Target, a transcriptional regulator effector binding domain protein from Eubacteriales (possibly one domain of it): MDYEIVTLPEKKAAGITARTNNHAPDMGSVIGGLWERFYARGIYASIPADRRGWVLGIYSNYESDENGDYDMTAACEVTDTAGIPEHLSLCTIPAGRYAKFVVKGDVQQALVQFWTELWSLDLKRAFRADFEEYHGIEGRDAEIHVYIGLKE
Starting binder, a 66-residue minibinder: MKSPDEYESIFQELVEYFKKNGGVSEEDLEEIRKQYGLSPEELDEILESVRQYLAFNDIFYNYLRR

Computed backbone of the complex, before any changes:
């Protein structure tokens, strides 16, 4: 699985957060429900369009590694926090080094396969923040950039 | 913008319409806009949210760990 190491500046994002873990029987419904609320409850729509960047899925606040609890935030990257509804969560993606993966095709199948293969890679993960950046989500031509935070 | 409950009602109606018909005509969109008292901008925003939700439909419930 190919990746590029990149250095990113700090990013700000606004959205809604839920906590789960990879072994919970309800993880799928927790994450799915979060995304459903993000769109159906007008969260995405409430972020001013002139500040909205990419839609992000952010994994943060790790208890430990991929086996512990973490926060999942469904969000948009924002250029600044002015005008963001106060009931939304603000999330900071720390500056640092990331392994960038480009995932293309049928996004559901490709993302499931990506995370499965990632957990078998010997990456020096920081378990600080990881995020998915959705560049296109339509049908079989989806493109998602996945950034995995690295130590050091 | 509509309240979160009103927004969700309109959102879910549009989702069901898209699933049933595979899309929506401009005539049907104008009828929906008038029925719910939406500005063109409000309708466009809800439609964008519906499009993104439908694109993620299977992901939301099958996004998974393995």
């Amino acid at each position: 699985m190919d990746y590029e190491i990149v250095t990113l500046p700090e990013k700000k994002a606004a959205g809604i957060t839920a906590r789960t873990n990879n072994h919970a029987p309800d993880m799928g419904s927790v994450i799915g429900g979060l995304w459903e609320r993000f769109y159906a409850r007008g969260i995405y729509a409430s972020i001013p369009a002139d500040r909205r960047g990419w839609v992000l899925g952010i994994y943060s606040n790790y208890e430990s590694d991929e086996n512990g609890d973490y926060d999942m935030t469904a969000a948009c990257e924002v250029t600044d926090t002015a005008g963001i509804p106060e009931h939304l969560s603000l999330c900071t993606i720390p500056a640092g080094r990331y392994a960038k993966f480009v995932v293309k095709g049928d996004v559901q199948q490709a993302l499931v396969q990506f995370w499965t293969e990632l957990w078998s890679l010997d990456l020096k993960r920081a378990f600080r923040a990881d995020f998915e950046e959705y560049h296109g989500i339509e049908g079989r031509d989806a493109e998602i950039h996945v950034y995995i935070g690295l130590k050091e | 913008m509509k309240s979160p409950d009103e927004y969700e009602s309109i959102f879910q109606e549009l989702v069901e319409y898209f699933k049933k018909n595979g899309g929506v005509s401009e005539e049907d969109l104008e009828e929906i806009r008038k029925q719910y008292g939406l500005s063109p901008e409000e309708l466009d925003e809800i439609l964008e949210s519906v499009r993104q939700y439908l694109a993620f439909n299977d992901i939301f419930y099958n996004y998974l760990r393995r």

The site on the target is built mostly from helices. W35, E36, Y39, A40, R41, Y44 and A45 form its centre, with I31 and M27 further along. Strand residues Y59, E132, Y134 and I137 sit beside them, and L111, V112 and W115 add another greasy edge. It is a largely apolar, aromatic surface with a few charges, notably R41, R52 and E36.

The starting binder meets it with two helices and a tail. On helix 1, D5 and E8 form salt bridges with the target's R41, while Y7 and F11 cover A40 and its neighbours. On helix 3, Y53, F56 and F60 lie against Y39, and the tail from N62 to R65 reaches the far edge.

No binding measurements went into what follows: the structures and the effects are all computed. Each design is compared with the baseline, meaning the best design so far.

### Design 1: positions 8 and 56

Logged E to A at position 8 and F to M at position 56. Predicted affinity for the target: worsened. The baseline stays.

In the baseline, E8 on helix 1 rests on the target's A40 and R41 and forms a salt bridge with R41. A8 has no charge and only grazes both. M56, on helix 3, keeps F56's contacts with Y39, Y134 and I137 and adds W35. The lost charge pairing is the likelier cause, though the two edits aren't separated.

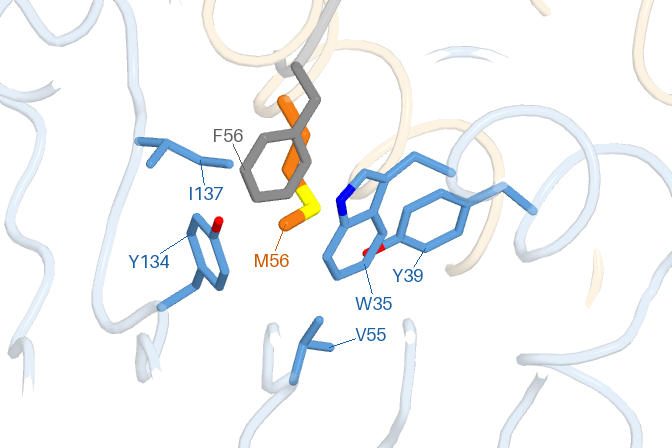
E to A at 8 and F to M at 56, showing position 56 near the target's W35, Y39, V55, Y134 and I137, with the old side chain gray, the new one orange and the target blue. Only one of the repeated predictions is pictured each time, with dashes for its possible hydrogen bonds; some don't hold up in repeat predictions, and the text doesn't count them.

### Design 2: positions 7, 8, 11 and 55

Y to M at position 7, E to N at 8, F to I at 11 and A to E at 55 in the binder: predicted to be a much poorer binder than the baseline, which stays.

Y7, E8 and F11 are helix 1's grip on A40, R41, G42, A45 and Y39, and A55 on helix 3 sits against I137. The model can't place this variant reliably, so its new contacts can't be read. One plausible problem is E55, which would bring a charge to greasy I137.

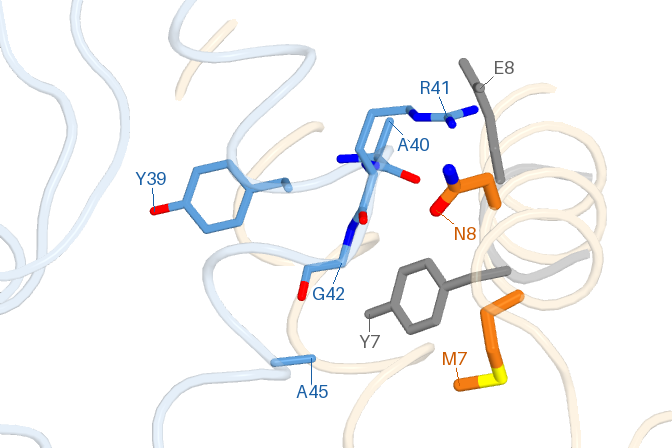
Y to M at 7 and E to N at 8, with the variant laid onto the earlier design's pose beside the target's Y39, A40, R41, G42 and A45.

### Design 3: positions 3, 12, 56 and 60

Introduce S to D at position 3, Q to Y at 12, F to L at 56 and F to H at 60, and what you get is a predicted improvement in binding. All four edits carry forward into the new baseline.

On helix 1, Q12 only brushes the target's E36 and A40; Y12 rests on both and hydrogen-bonds to E36. On helix 3, H60 gives up F60's contact with Y39 but hydrogen-bonds to W35 and Y134, and L56 now reaches W35 as well. D3 touches nothing steadily. The added polar contacts beside greasy ones may explain the gain, but the edits arrive together.

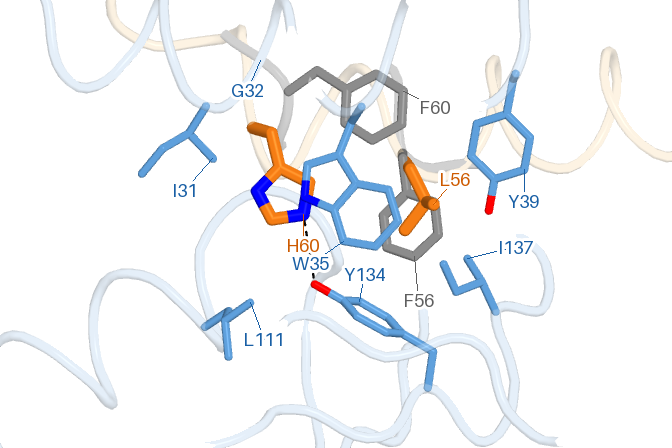
F to H at 60 and F to L at 56, with the target's I31, G32, W35, Y39, L111, Y134 and I137.

### Design 4: positions 8 and 58

For binding to the target, E to R at position 8 with D to E at position 58 is predicted to be detrimental. The baseline stays.

E8 pairs with the target's R41. R8 still lies against R41, but now two positive charges sit close together, and that repulsion is the probable cost. E58, on helix 3, keeps D58's contact with Q108. New contacts from the binder's R66 to Y59 and W115 don't rescue the prediction.

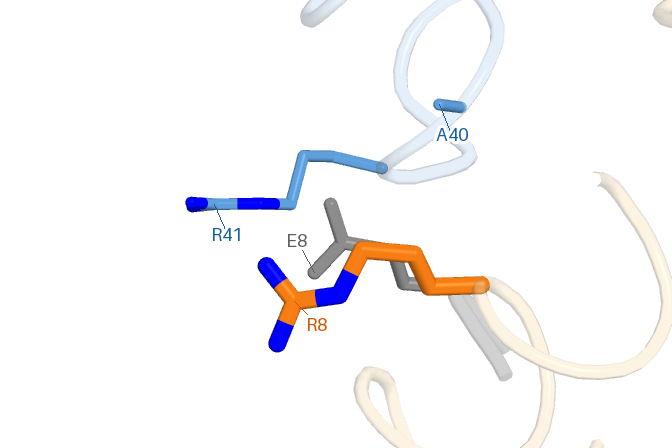
E to R at 8, beside the target's A40 and R41.

### Design 5: positions 5, 8 and 48

Logged D to N at position 5, E to T at 8 and E to A at 48. Predicted affinity for the target: greatly worsened. The baseline stays.

D5 and E8 both form salt bridges with the target's R41 from helix 1. N5 makes no steady contact, and T8 offers only a side-chain hydrogen bond to the backbone of A40. On helix 3, A48 loses E48's contact with Y44. Leaving R41 without an acidic partner probably matters most, though A48 could contribute.

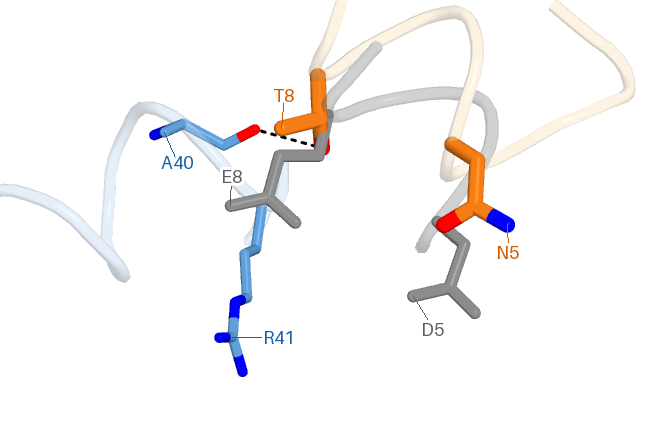
E to T at 8 and D to N at 5, near the target's A40 and R41.

### Design 6: positions 7 and 57

Y to F at position 7 and N to L at position 57 in the binder: predicted to be a better binder than the baseline. Both edits carry forward.

Y7, on helix 1, lies against the target's A40, R41, G42 and A45. F7 keeps all of these but R41. Losing a hydroxyl that had no hydrogen bond to the target may suit this small, apolar patch. On helix 3, position 57 touches nothing steadily before or after, so any contribution from L57 isn't visible in the contacts.

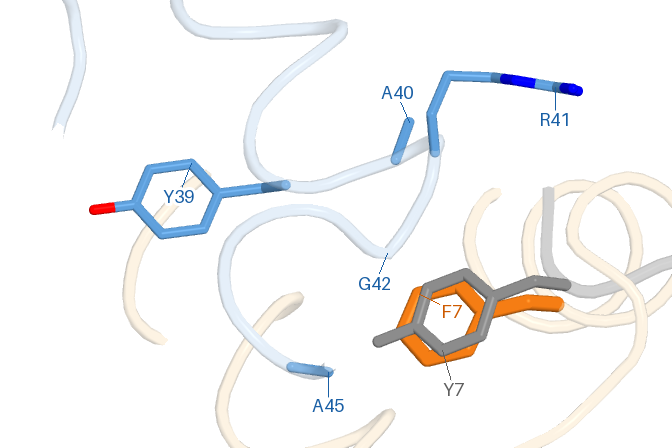
Y to F at 7, with the target's Y39, A40, R41, G42 and A45.

### Design 7: positions 4, 7, 45 and 64

Introduce P to A at position 4, F to H at 7, E to W at 45 and L to A at 64, and what you get is a predicted decline in binding. The baseline stays.

H7 keeps G42 and hydrogen-bonds to the backbone of the target's A40, but its contact with A45 goes. A4 gains R41, A64 in the tail holds on to V112, and W45 on helix 3 finds no steady partner. A more polar ring on an apolar patch is a reasonable suspect, though not an isolated one.

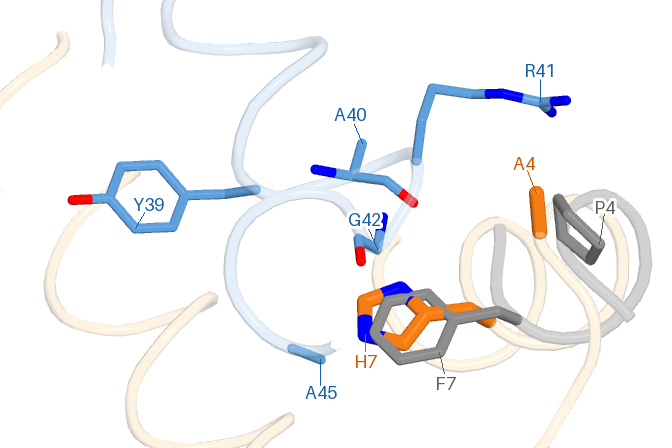
F to H at 7 and P to A at 4, with the target's Y39, A40, R41, G42 and A45.

### Design 8: positions 11, 12, 60 and 63

For binding to the target, F to S at position 11, Y to N at 12, H to W at 60 and Y to S at 63 are together predicted to be strongly detrimental. The baseline stays.

F11 covers Y39 and A40, Y12 holds E36, H60 lies on W35, and Y63 in the tail covers I31 and Y59 and hydrogen-bonds to E132. No reliable placement comes out for the variant. Swapping aromatic rings for small polar side chains at 11 and 63 probably strips away greasy contact.

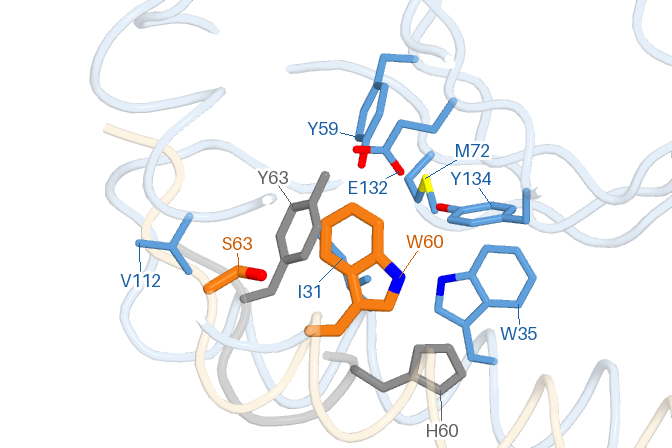
H to W at 60 and Y to S at 63, with the target's I31, W35, Y59, M72, V112, E132 and Y134.

### Design 9: positions 1 and 2

Logged M to L at position 1 and K to P at position 2. Predicted affinity for the target: maintained. The baseline stays.

Both residues sit in the loop before helix 1, where neither M1 nor K2 has a steady contact. L1 now lies against the target's A45, and P2 touches nothing. Elsewhere, the binder's E45 picks up a salt bridge with R52. These look like small additions at the rim, too minor to shift the prediction.

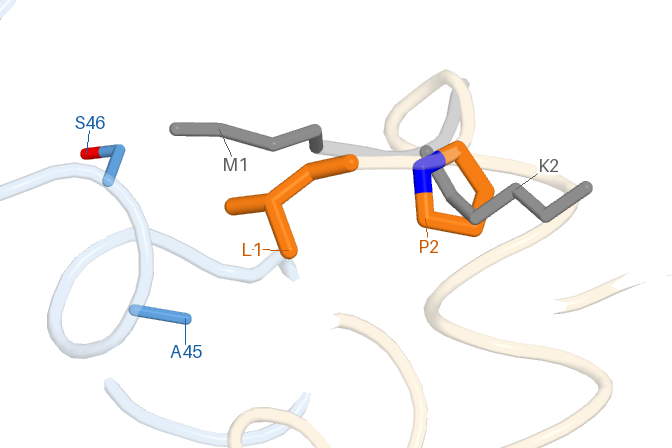
M to L at 1 and K to P at 2, near the target's A45 and S46.

### Design 10: positions 4, 53, 58 and 66

P to K at position 4, Y to K at 53, D to G at 58 and R to Q at 66 in the binder: predicted to be a much poorer binder than the baseline, which stays.

Y53 on helix 3 covers the target's E36 and Y39. R66 in the tail lies on Y59 and W115, bonds to Y59 and pairs with E132, while its backbone hydrogen-bonds to N22. P4 and D58 make only light contact. The variant has no trustworthy pose. Glycine tends to loosen helices, so G58 may add to the harm.

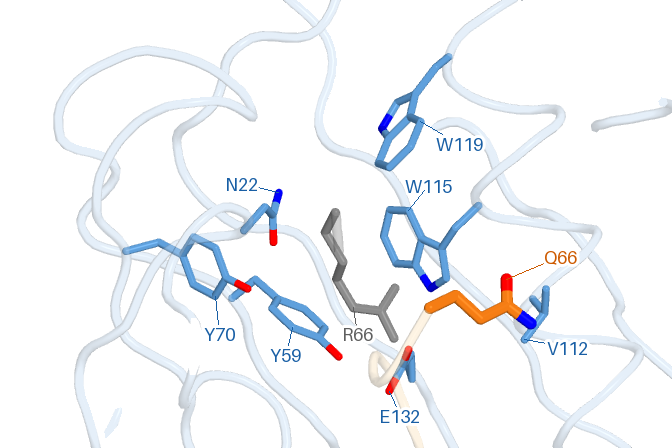
R to Q at 66, with the variant laid onto the earlier design's pose near the target's N22, Y59, Y70, V112, W115, W119 and E132.

### Design 11: positions 8 and 11

Introduce E to S at position 8 and F to L at position 11, and what you get is a large predicted decline in binding. The baseline stays.

The edits fall on neighbouring turns of helix 1, where E8 pairs with the target's R41 and F11 covers Y39 and A40. The model gives no dependable pose to compare. Serine has no charge to offer R41, which probably hurts; leucine's share can't be separated.

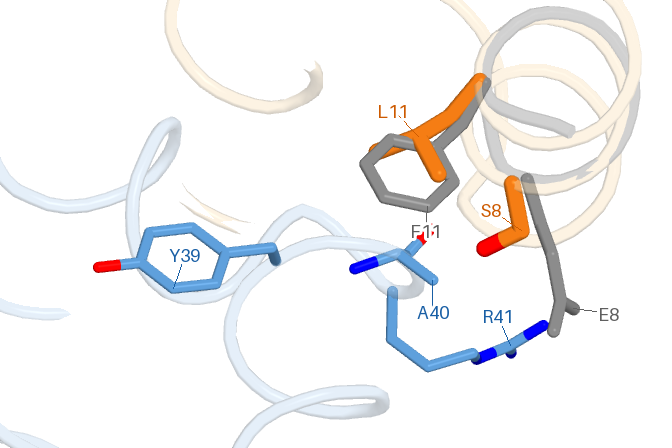
E to S at 8 and F to L at 11, with the variant laid onto the earlier design's pose near the target's Y39, A40 and R41.

### Design 12: positions 45, 56, 64 and 66

For binding to the target, E to D at position 45, L to A at 56, L to E at 64 and R to H at 66 are together predicted to be neutral. The baseline stays.

On helix 3, A56 only grazes I137, where L56 covers Y39, Y134 and I137. In the tail, E64 loses V112 and H66 loses all of R66's contacts. D45 brushes A45 just as E45 does. The contacts alone would suggest a loss, and they don't explain why none is predicted.

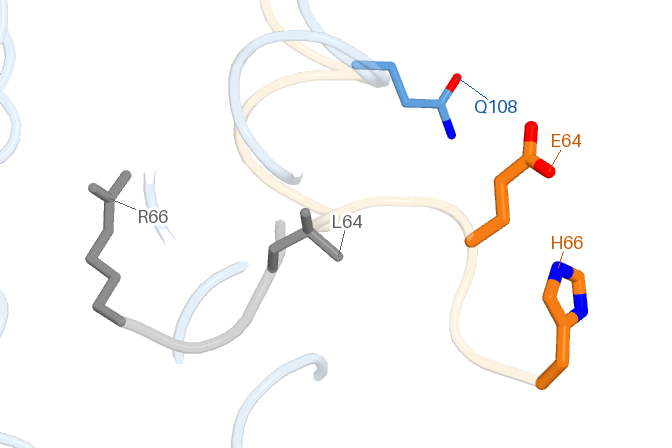
R to H at 66 and L to E at 64, with the old binder laid onto the new pose near the target's Q108.

### Design 13: positions 7 and 48

Logged F to L at position 7 and E to D at position 48. Predicted affinity for the target: greatly worsened. The baseline stays.

F7 covers the target's A40, G42 and A45 from helix 1, whereas L7 has no steady contact. On helix 3, D48 hydrogen-bonds to Y44, where E48 rests against it. Leucine is greasy but lacks the broad, flat ring, which may be what this patch needs.

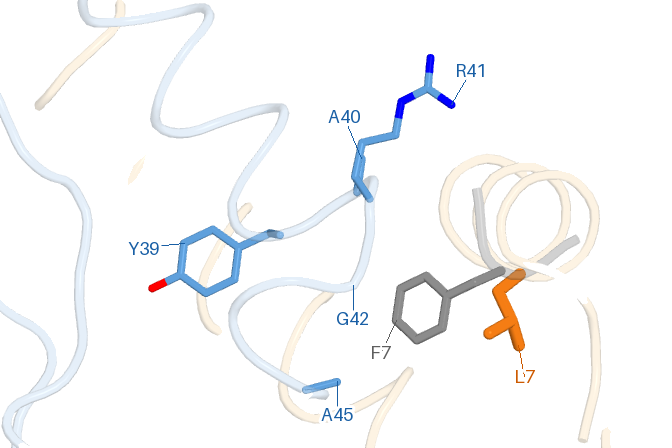
F to L at 7, with the target's Y39, A40, R41, G42 and A45.

### Design 14: positions 7, 8, 61 and 65

F to I at position 7, E to D at 8, Y to F at 61 and R to L at 65 in the binder: predicted to be a much poorer binder than the baseline, which stays.

F7 and E8 hold the A40 to A45 stretch, Y61 at the end of helix 3 hydrogen-bonds to the target's E36, and R65 lies on N22. The variant's pose is too uncertain to read. F61 has no hydroxyl, so it can't keep that hydrogen bond, one likely loss among several possible ones.

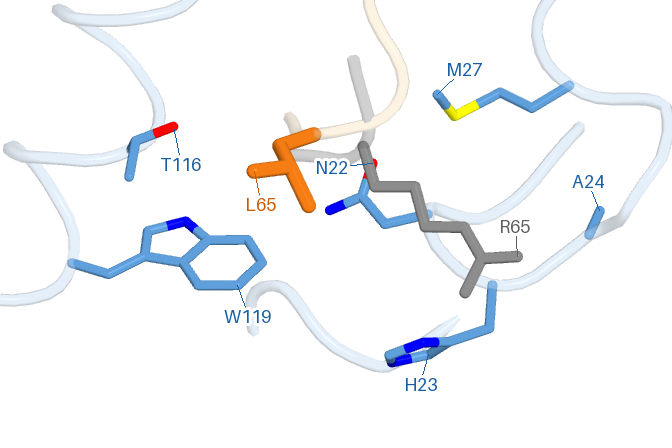
R to L at 65, near the target's N22, H23, A24, M27, T116 and W119.

### Design 15: positions 11, 45 and 53

Introduce F to H at position 11, E to Y at 45 and Y to R at 53, and what you get is a large predicted decline in binding. The baseline stays.

F11 and Y53 approach the target's Y39 from different helices, F11 also covering A40 and Y53 also covering E36. E45 only grazes A45. Again no pose is reliable. Putting more polar side chains at both aromatic positions probably weakens the cover over Y39.

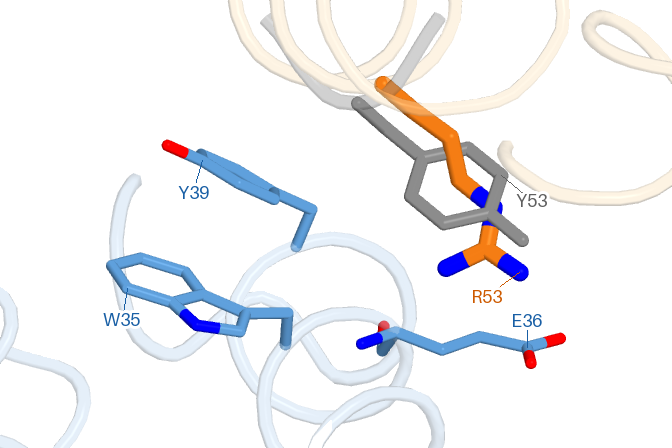
Y to R at 53, with the variant laid onto the earlier design's pose near the target's W35, E36 and Y39.

### Design 16: positions 2, 35 and 65

For binding to the target, K to P at position 2, Q to K at 35 and R to M at 65 are together predicted to be beneficial. All three carry forward.

Positions 2 and 35 have no steady contact before or after. In the tail, R65 lies on the target's N22, while M65 only skims N22 and M27. The binder's E45 also gains a salt bridge with R52, but that pairing appears in design 9 without a predicted gain. The contacts don't clearly explain this improvement.

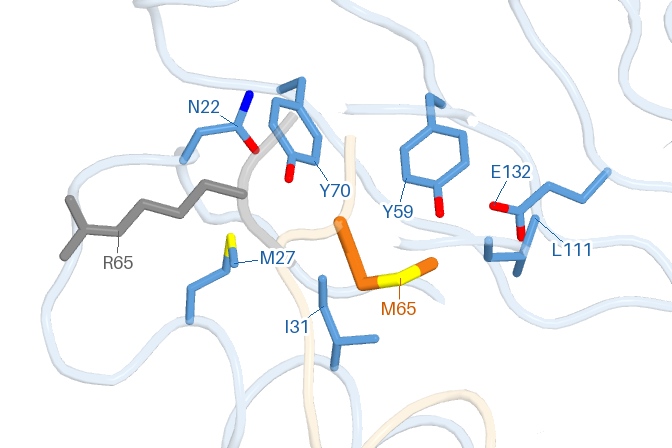
R to M at 65, with the old binder laid onto the new pose near the target's N22, M27, I31, Y59, Y70, L111 and E132.

### What this target wants from a binder

Design 16 is the overall best, predicted to bind far better than the starting binder.

Final binder: MPDPDEFESIFYELVEYFKKNGGVSEEDLEEIRKKYGLSPEELDEILESVRQYLALLDIHYNYLMR

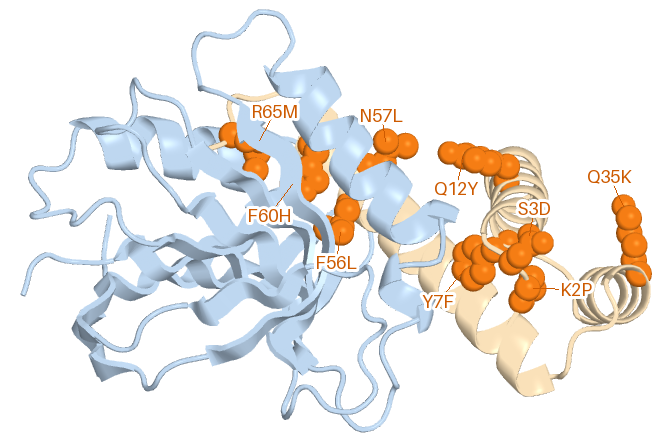
The whole final complex, with the target pale blue, the binder pale orange and the side chains that differ from the start as orange spheres.

The predictions favor acids facing the target's R41. Glutamate at position 8 outranks every replacement tried, including aspartate, though always alongside other edits. D5 makes a second salt bridge, and its one replacement comes in a losing design.

Beside it, position 7 favors a flat aromatic ring over A40, G42 and A45. Phenylalanine looks best; histidine, leucine, isoleucine and methionine all appear in poorer designs. Position 11 also favors phenylalanine, and position 53 an aromatic side chain rather than lysine or arginine, to cover Y39.

Polar groups help where they have a partner: Y12 with E36, and H60 with W35 and Y134. Around them, A55, L56 and I59 supply greasy contact, and I59 reaches V107, L111, Y134, I137 and I144.

Some positions look forgiving. Design 12 trims 56, 64 and 66 with no predicted loss, and methionine at 65 belongs to an improved design. What to avoid is a positive charge facing R41, small polar side chains in place of the core aromatics, and several edits at once to helix 1's contact face.